Fitting a nanobody to UPF0235 protein KDB31_10990

This site on UPF0235 protein KDB31_10990, from Acidimicrobiales, poses a problem of mixed chemistry. Its strands and loops place valines, which suit nonpolar partners, among acidic and basic side chains that are costly to shield from water. A binder has to accommodate both. Every structure and change in binding described here comes from computation, and none has been measured.

The target sequence: MSEAVWAQQTDRGWVLRIRVQPSAGRSKVVGEHGGALKVRVAAPANEGKANAELVRFLAKTLGVSRGSVELVSGERSRDKAVAVQCDADAIQGLASDLRGR

The starting nanobody, numbered sequentially along its chain: DVQLVESGGGLVQPGGSLRLSCAASGDTSGIFSTGWYRQAPGKQRELVATIFLRDRTKYADSVKGRFTISRDNAKNTVYLQMNSLRPEDTAVYYCNALSLKGDRISGEYWGQGTLVTVSS

A model of the two together, with the target as the first chain:
């Protein structure tokens, strides 16, 4: 099973490399792009709501509390780093879902 | 390279207080998060508290309301104020820092630890 190139493990959990795509539809993981996890975010572009929705969506997707997710880089960029306190199983589950597509 | 030095540990009675310090030196510009872990004898090391760049903080449930993490950027120092200490807080406390370059982890650093003993 290959490791996800978009996730780096630390003693505190994981730091994810995220490429954000604004969307009028539902938030969803779209796939991988350039070593990042590509995520559509259901929020207006160019507002702080996109960052808040990304955090909410990742917490829900990985099965952790909102407090376990922190945007740590790229606040005004589509290319972001997000720190997540979660088990490796959550990361592997998401990676497996992407491979099933 | 980053060096972390903890201080402030010691022996304290239940209900007492201690303040731990974690002083960072070296190339600290990429640090985005500093945290405290603790390890009691025979137990796995556990995360206690974390502080991020914009002073957003997170705590383990077992210490919420009793411990406070804070930062003094002028001194490159992170503090853990521990109030209402209990015997189960006895552990070696370690400081840990994470750094980024761009969107990737560039380093993870640990201090040597400081012992906190809570005992009658």

Each round mutates the parent sequence, meaning the best design so far, and is judged against it.

What does N96M do in the nanobody's CDR3? Predicted affinity is lower. N96 hydrogen-bonds to target R12, a loop residue, and methionine lacks the polar amide suited to an arginine partner. That may explain the loss, although the mutant cannot be placed reliably.

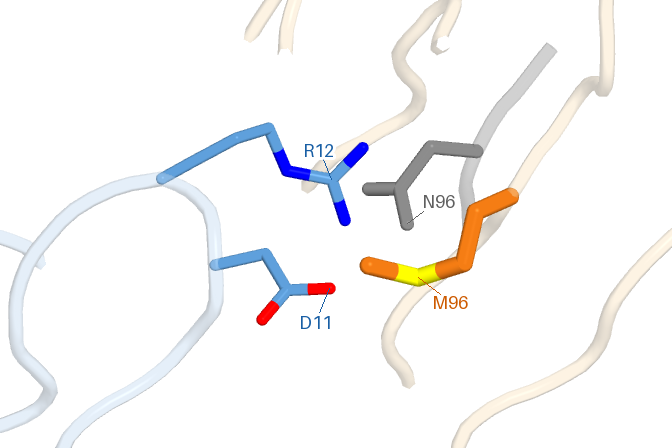
N96M near target D11 and R12, with the old side chain gray, the new one orange and target residues blue. These views use one predicted model apiece and draw its polar contacts as dashes; the discussion ignores those that don't recur across predictions.

How does R54L/R104K/I105P, spanning CDR2 and CDR3, compare? It underperforms in silico. In the parent sequence, R54 forms a salt bridge with target E75, R104 lies against target Q8 and R17, and I105 makes a backbone hydrogen bond to Q8 while touching target T10 and V15. Leucine has no charge and proline no backbone NH, but with three mutations and an uncertain pose, the cause stays open.

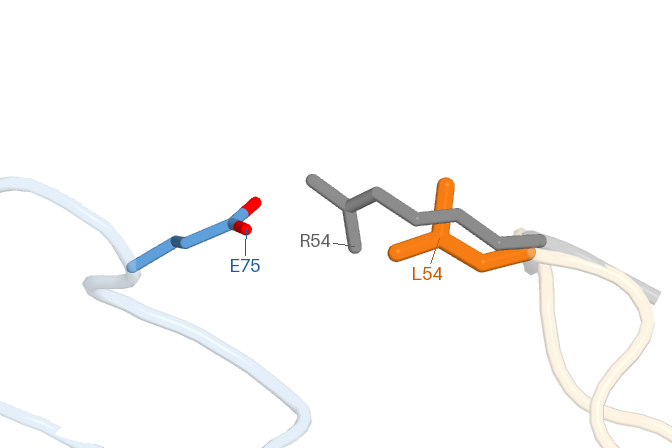
R54L near target E75, with the variant laid onto the earlier design's pose.

What about R54Y alone? Predicted affinity is lower. The model finds no dependable arrangement, but tyrosine cannot keep the salt bridge to target E75, so losing the charge is a plausible cost.

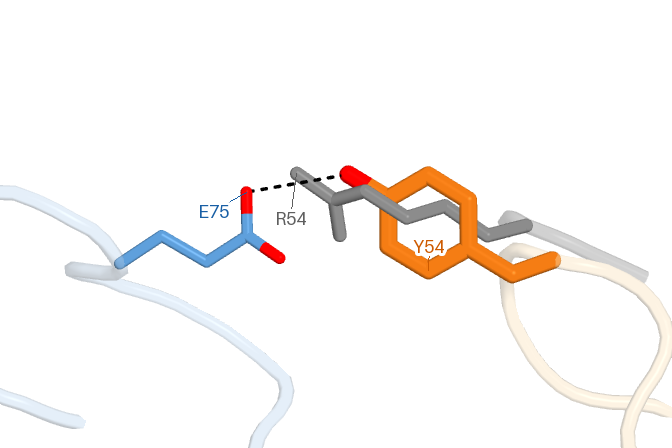
R54Y near target E75.

What follows from reversing a CDR3 charge with R104E? The mutant underperforms in silico. R104 sits near the like charge of target R17, so an acid might seem a natural replacement. However, the arginine also packs against R17 and Q8, and its length and flat end may matter more than the repulsion. The mutant's own contacts are unresolved.

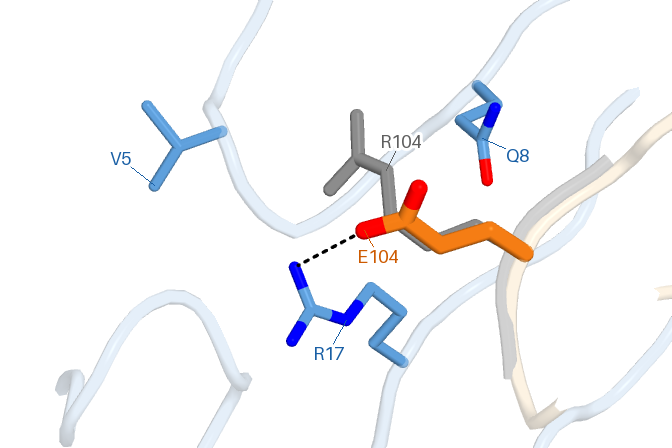
R104E with target V5, Q8 and R17.

How does S33A/F52R/R54K fare in CDR1 and CDR2? It has lower predicted affinity. Alanine removes a hydroxyl that hydrogen-bonds to target R12, and arginine replaces a ring resting on target E70 and V72, while lysine keeps the charge at binder position 54. No reliable complex emerges, and the effects cannot be separated.

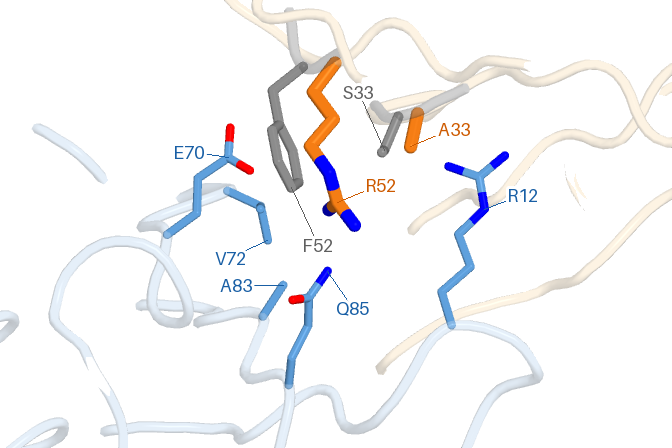
F52R and S33A with target R12, E70, V72, A83 and Q85.

What happens with L98R in CDR3? Predicted affinity is lower here too. L98 nestles against target T10 and R12. The new pose is uncertain, but swapping a compact nonpolar side chain for a positive one beside R12 probably trades packing for repulsion.

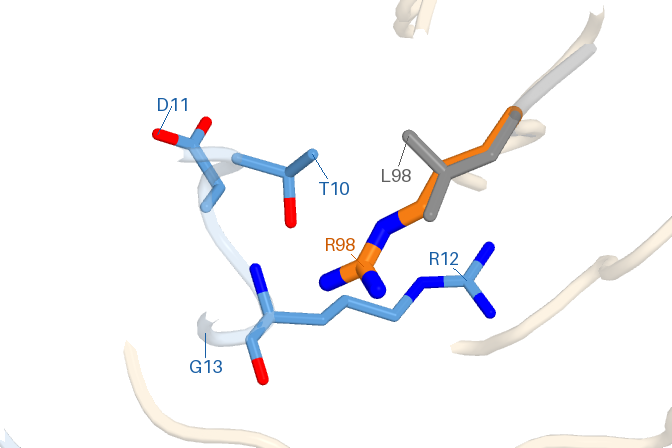
L98R with target T10, D11, R12 and G13, the variant laid onto the earlier design's pose.

What is the effect of G102N, also in CDR3? It outperforms the parent sequence in silico and is carried forward. The glycine only grazes target S73, and the asparagine only grazes target R17, so direct contact does not explain the gain. Elsewhere, binder D103 gains a hydrogen bond to S73, framework L47 meets target R12, and N96 loses its backbone hydrogen bond to R12. The loop may have settled differently.

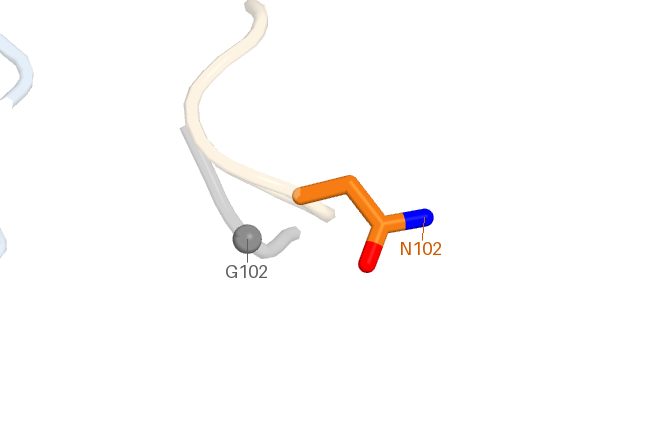
G102N, with no target residue close enough to be drawn.

On this new parent sequence, what does R56G/N96K/A97G do? Predicted affinity is lower. Glycine removes the salt bridge from CDR2's R56 to target E70. In CDR3, lysine puts a positive charge where N96 hydrogen-bonds to target R12, and A97, which has little contact, loses its methyl group. Repulsion from R12 is one possible cause, but the pose is unreliable and no mutation is isolated.

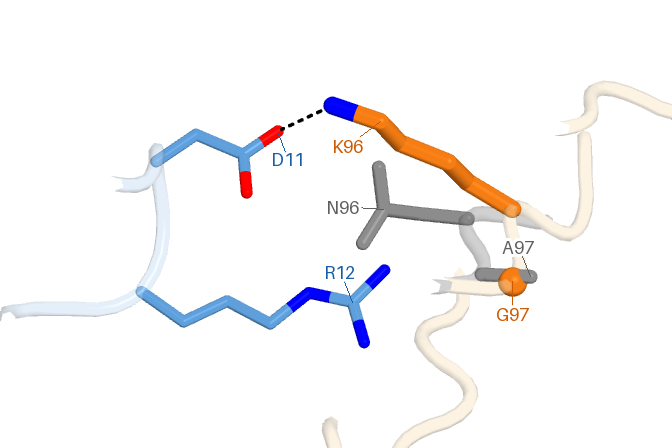
N96K and A97G near target D11 and R12.

How does F52L in CDR2 perform by itself? Predicted affinity is much lower. F52 covers target E70 and V72, both on a strand. Leucine is also nonpolar but has less surface, and this parent sequence may depend on the ring's reach. The mutant has no trustworthy pose to confirm that.

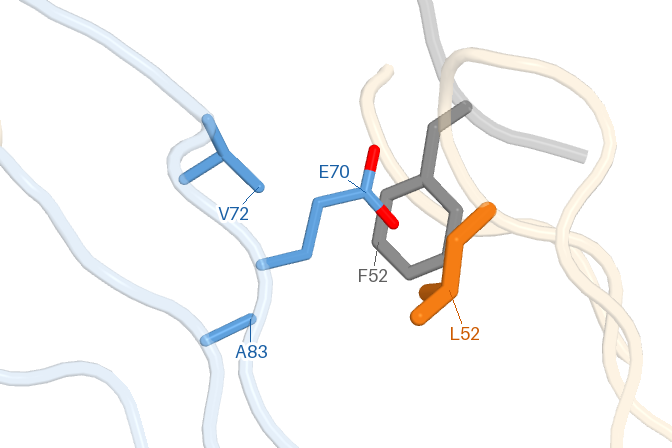
F52L with target E70, V72 and A83.

And F52A? It underperforms in silico, though less severely than the leucine. Alanine presumably gives up the packing on target E70 and V72. Its placement is also uncertain, and the contacts do not explain why the smaller residue costs less.

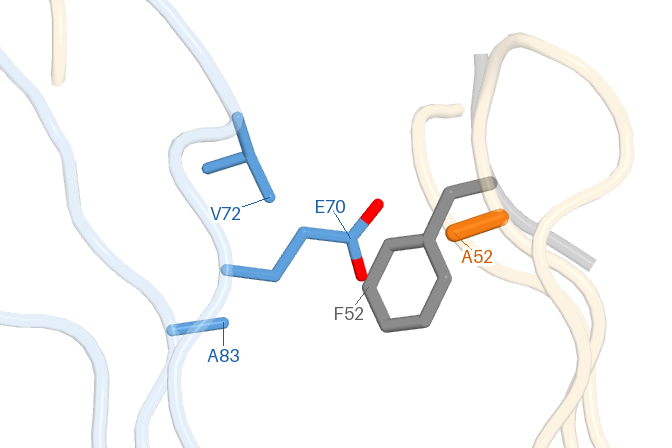
F52A with target E70, V72 and A83.

What comes of S33D/R56G/D103G, one mutation in each CDR? Predicted affinity is about the same, so the parent sequence stays. D33 replaces serine's hydrogen bonds to target R12 with a salt bridge, while G56 gives up the salt bridge to target E70. G103 loses the hydrogen bond to target S73 and only skims the nearby surface, including R17 and A81. Other contacts shift too, with binder F52 leaving target V72 for Q85. Gains and losses may be cancelling.

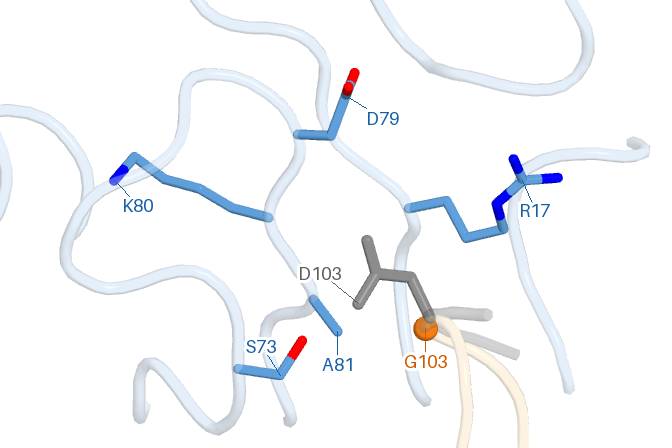
D103G with target R17, S73, D79, K80 and A81.

What does T50Q do in CDR2? Predicted affinity is far lower. T50 makes only faint contact with target R12, so lost contacts hardly explain this. The small, branched threonine may suit a tight space or support the nanobody's own structure, but the mutant cannot be positioned with confidence.

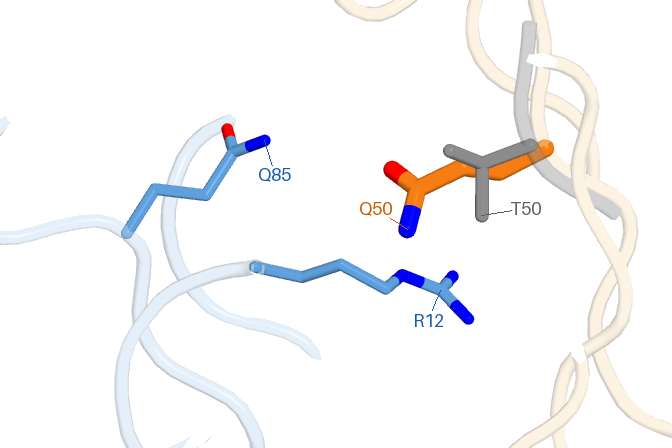
T50Q near target R12 and Q85.

How does S33F/T50A/R104K, spread over the three CDRs, compare? It underperforms by a wide margin in silico. Phenylalanine puts a bulky ring where serine hydrogen-bonds to target R12, and alanine trims T50 beside the same arginine. Lysine replaces R104, which in this parent sequence hydrogen-bonds to the backbone of target V5 as well as packing on Q8 and R17. Any of these could contribute, and there is no credible pose to distinguish them.

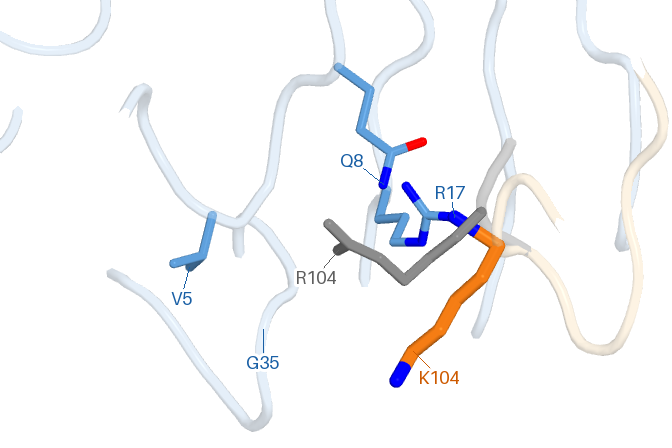
R104K with target V5, Q8, R17 and G35.

What about D103F in CDR3? Predicted affinity is much higher, and this becomes the parent sequence. Aspartate offered a hydrogen bond to target S73, whereas phenylalanine packs against target R17, S73, D79, K80 and A81. Although that patch is rich in charge, its backbone and side-chain carbons can support a ring, which probably explains the gain. Removing an acid near D79 may also help.

The rest of the interface adjusts. Binder F32 reaches target V15, and framework Y37 hydrogen-bonds to target D11, while S33 loses its backbone bond to target R12. Binder L53 now meets target V72, as F52 leaves E70 and V72 and rests on Q85.

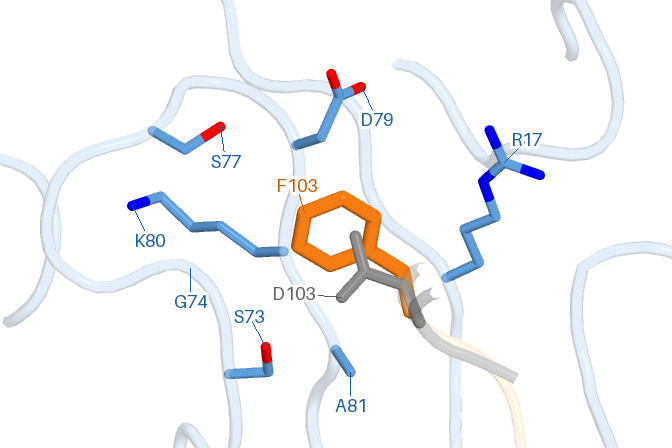
D103F with target R17, S73, G74, S77, D79, K80 and A81.

With that parent sequence, how does F52L/L53V/S99T fare in CDR2 and CDR3? It outperforms in silico, and all three mutations are kept. L52 packs on target E70 where the phenylalanine touched Q85, V53 maintains the contact with target V72, and neither serine nor threonine at 99 engages the target steadily. No single mutation can take the credit. F52L was very costly earlier, but it may be tolerated now because binder position 53 covers V72 and the ring had already moved away.

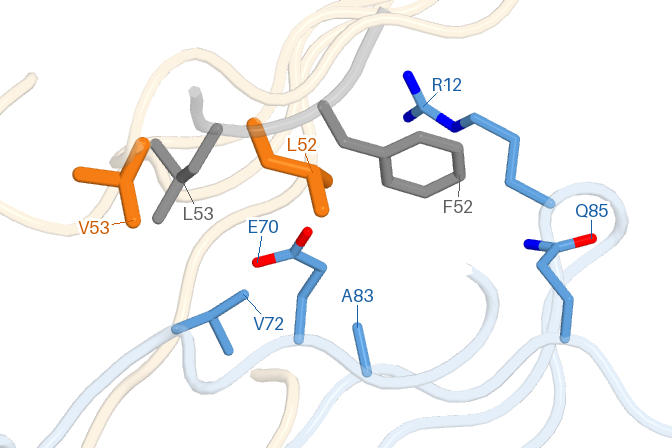
F52L and L53V with target R12, E70, V72, A83 and Q85.

What does F32W do in CDR1? Predicted affinity is lower, so phenylalanine stays. Both rings pack against target V15 and V72, and the contacts therefore do not explain the difference. The larger indole may simply fit these valines less well.

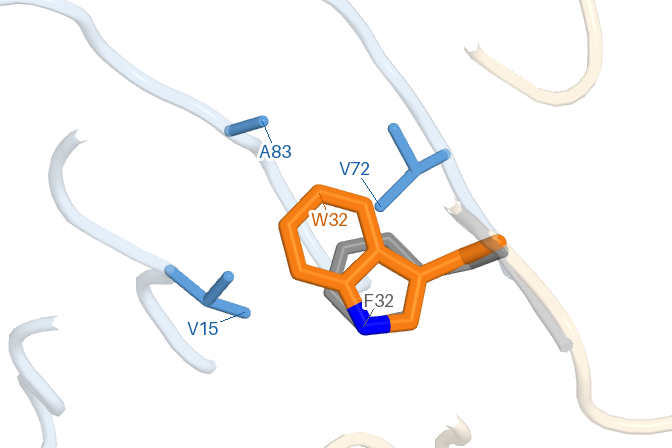
F32W with target V15, V72 and A83.

The best design overall carries F52L/L53V/S99T/G102N/D103F. It has a confidently modelled interface and a much higher predicted affinity than the starting nanobody.

Its sequence: DVQLVESGGGLVQPGGSLRLSCAASGDTSGIFSTGWYRQAPGKQRELVATILVRDRTKYADSVKGRFTISRDNAKNTVYLQMNSLRPEDTAVYYCNALTLKNFRISGEYWGQGTLVTVSS

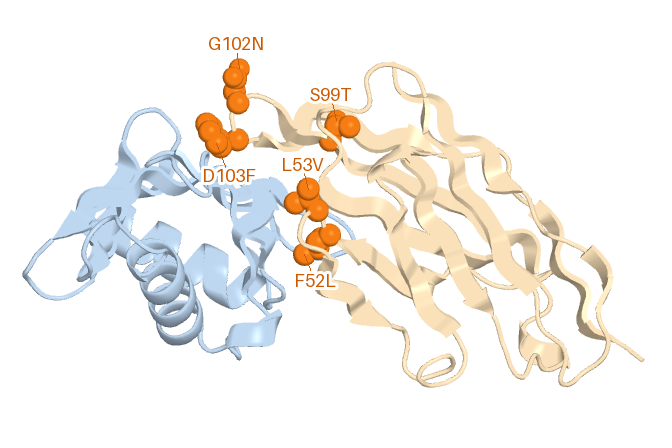
The whole final complex, with the target pale blue, the binder pale orange and side chains that differ from the start as orange spheres.

For this target, the predictions favor nonpolar packing on the strands together with short polar partners for the loop residue R12. The clearest preference is for phenylalanine at binder position 103, against target R17, S73, D79, K80 and A81. Binder F32 and I105 cover target V15, F32 and V53 cover V72, and L98 lies against T10 and R12. The choice between phenylalanine and leucine at binder position 52 appears to depend on its surroundings.

Among polar contacts, the models favor keeping binder S33 and N96 as hydrogen-bond partners for target R12, with T50 alongside. They also favor arginine at binder position 104, reaching the backbone of target V5 and packing on Q8 and R17. Binder Y37 pairs with target D11, and R56 with E70, although a combination lacking R56 scores no worse than its parent. Every variant that replaces binder R54 underperforms, even though its salt bridge is not among the final contacts.

The predictions argue against added positive charge beside target R12, methionine at binder position 96, glutamine at 50, glutamate at 104 and tryptophan at 32.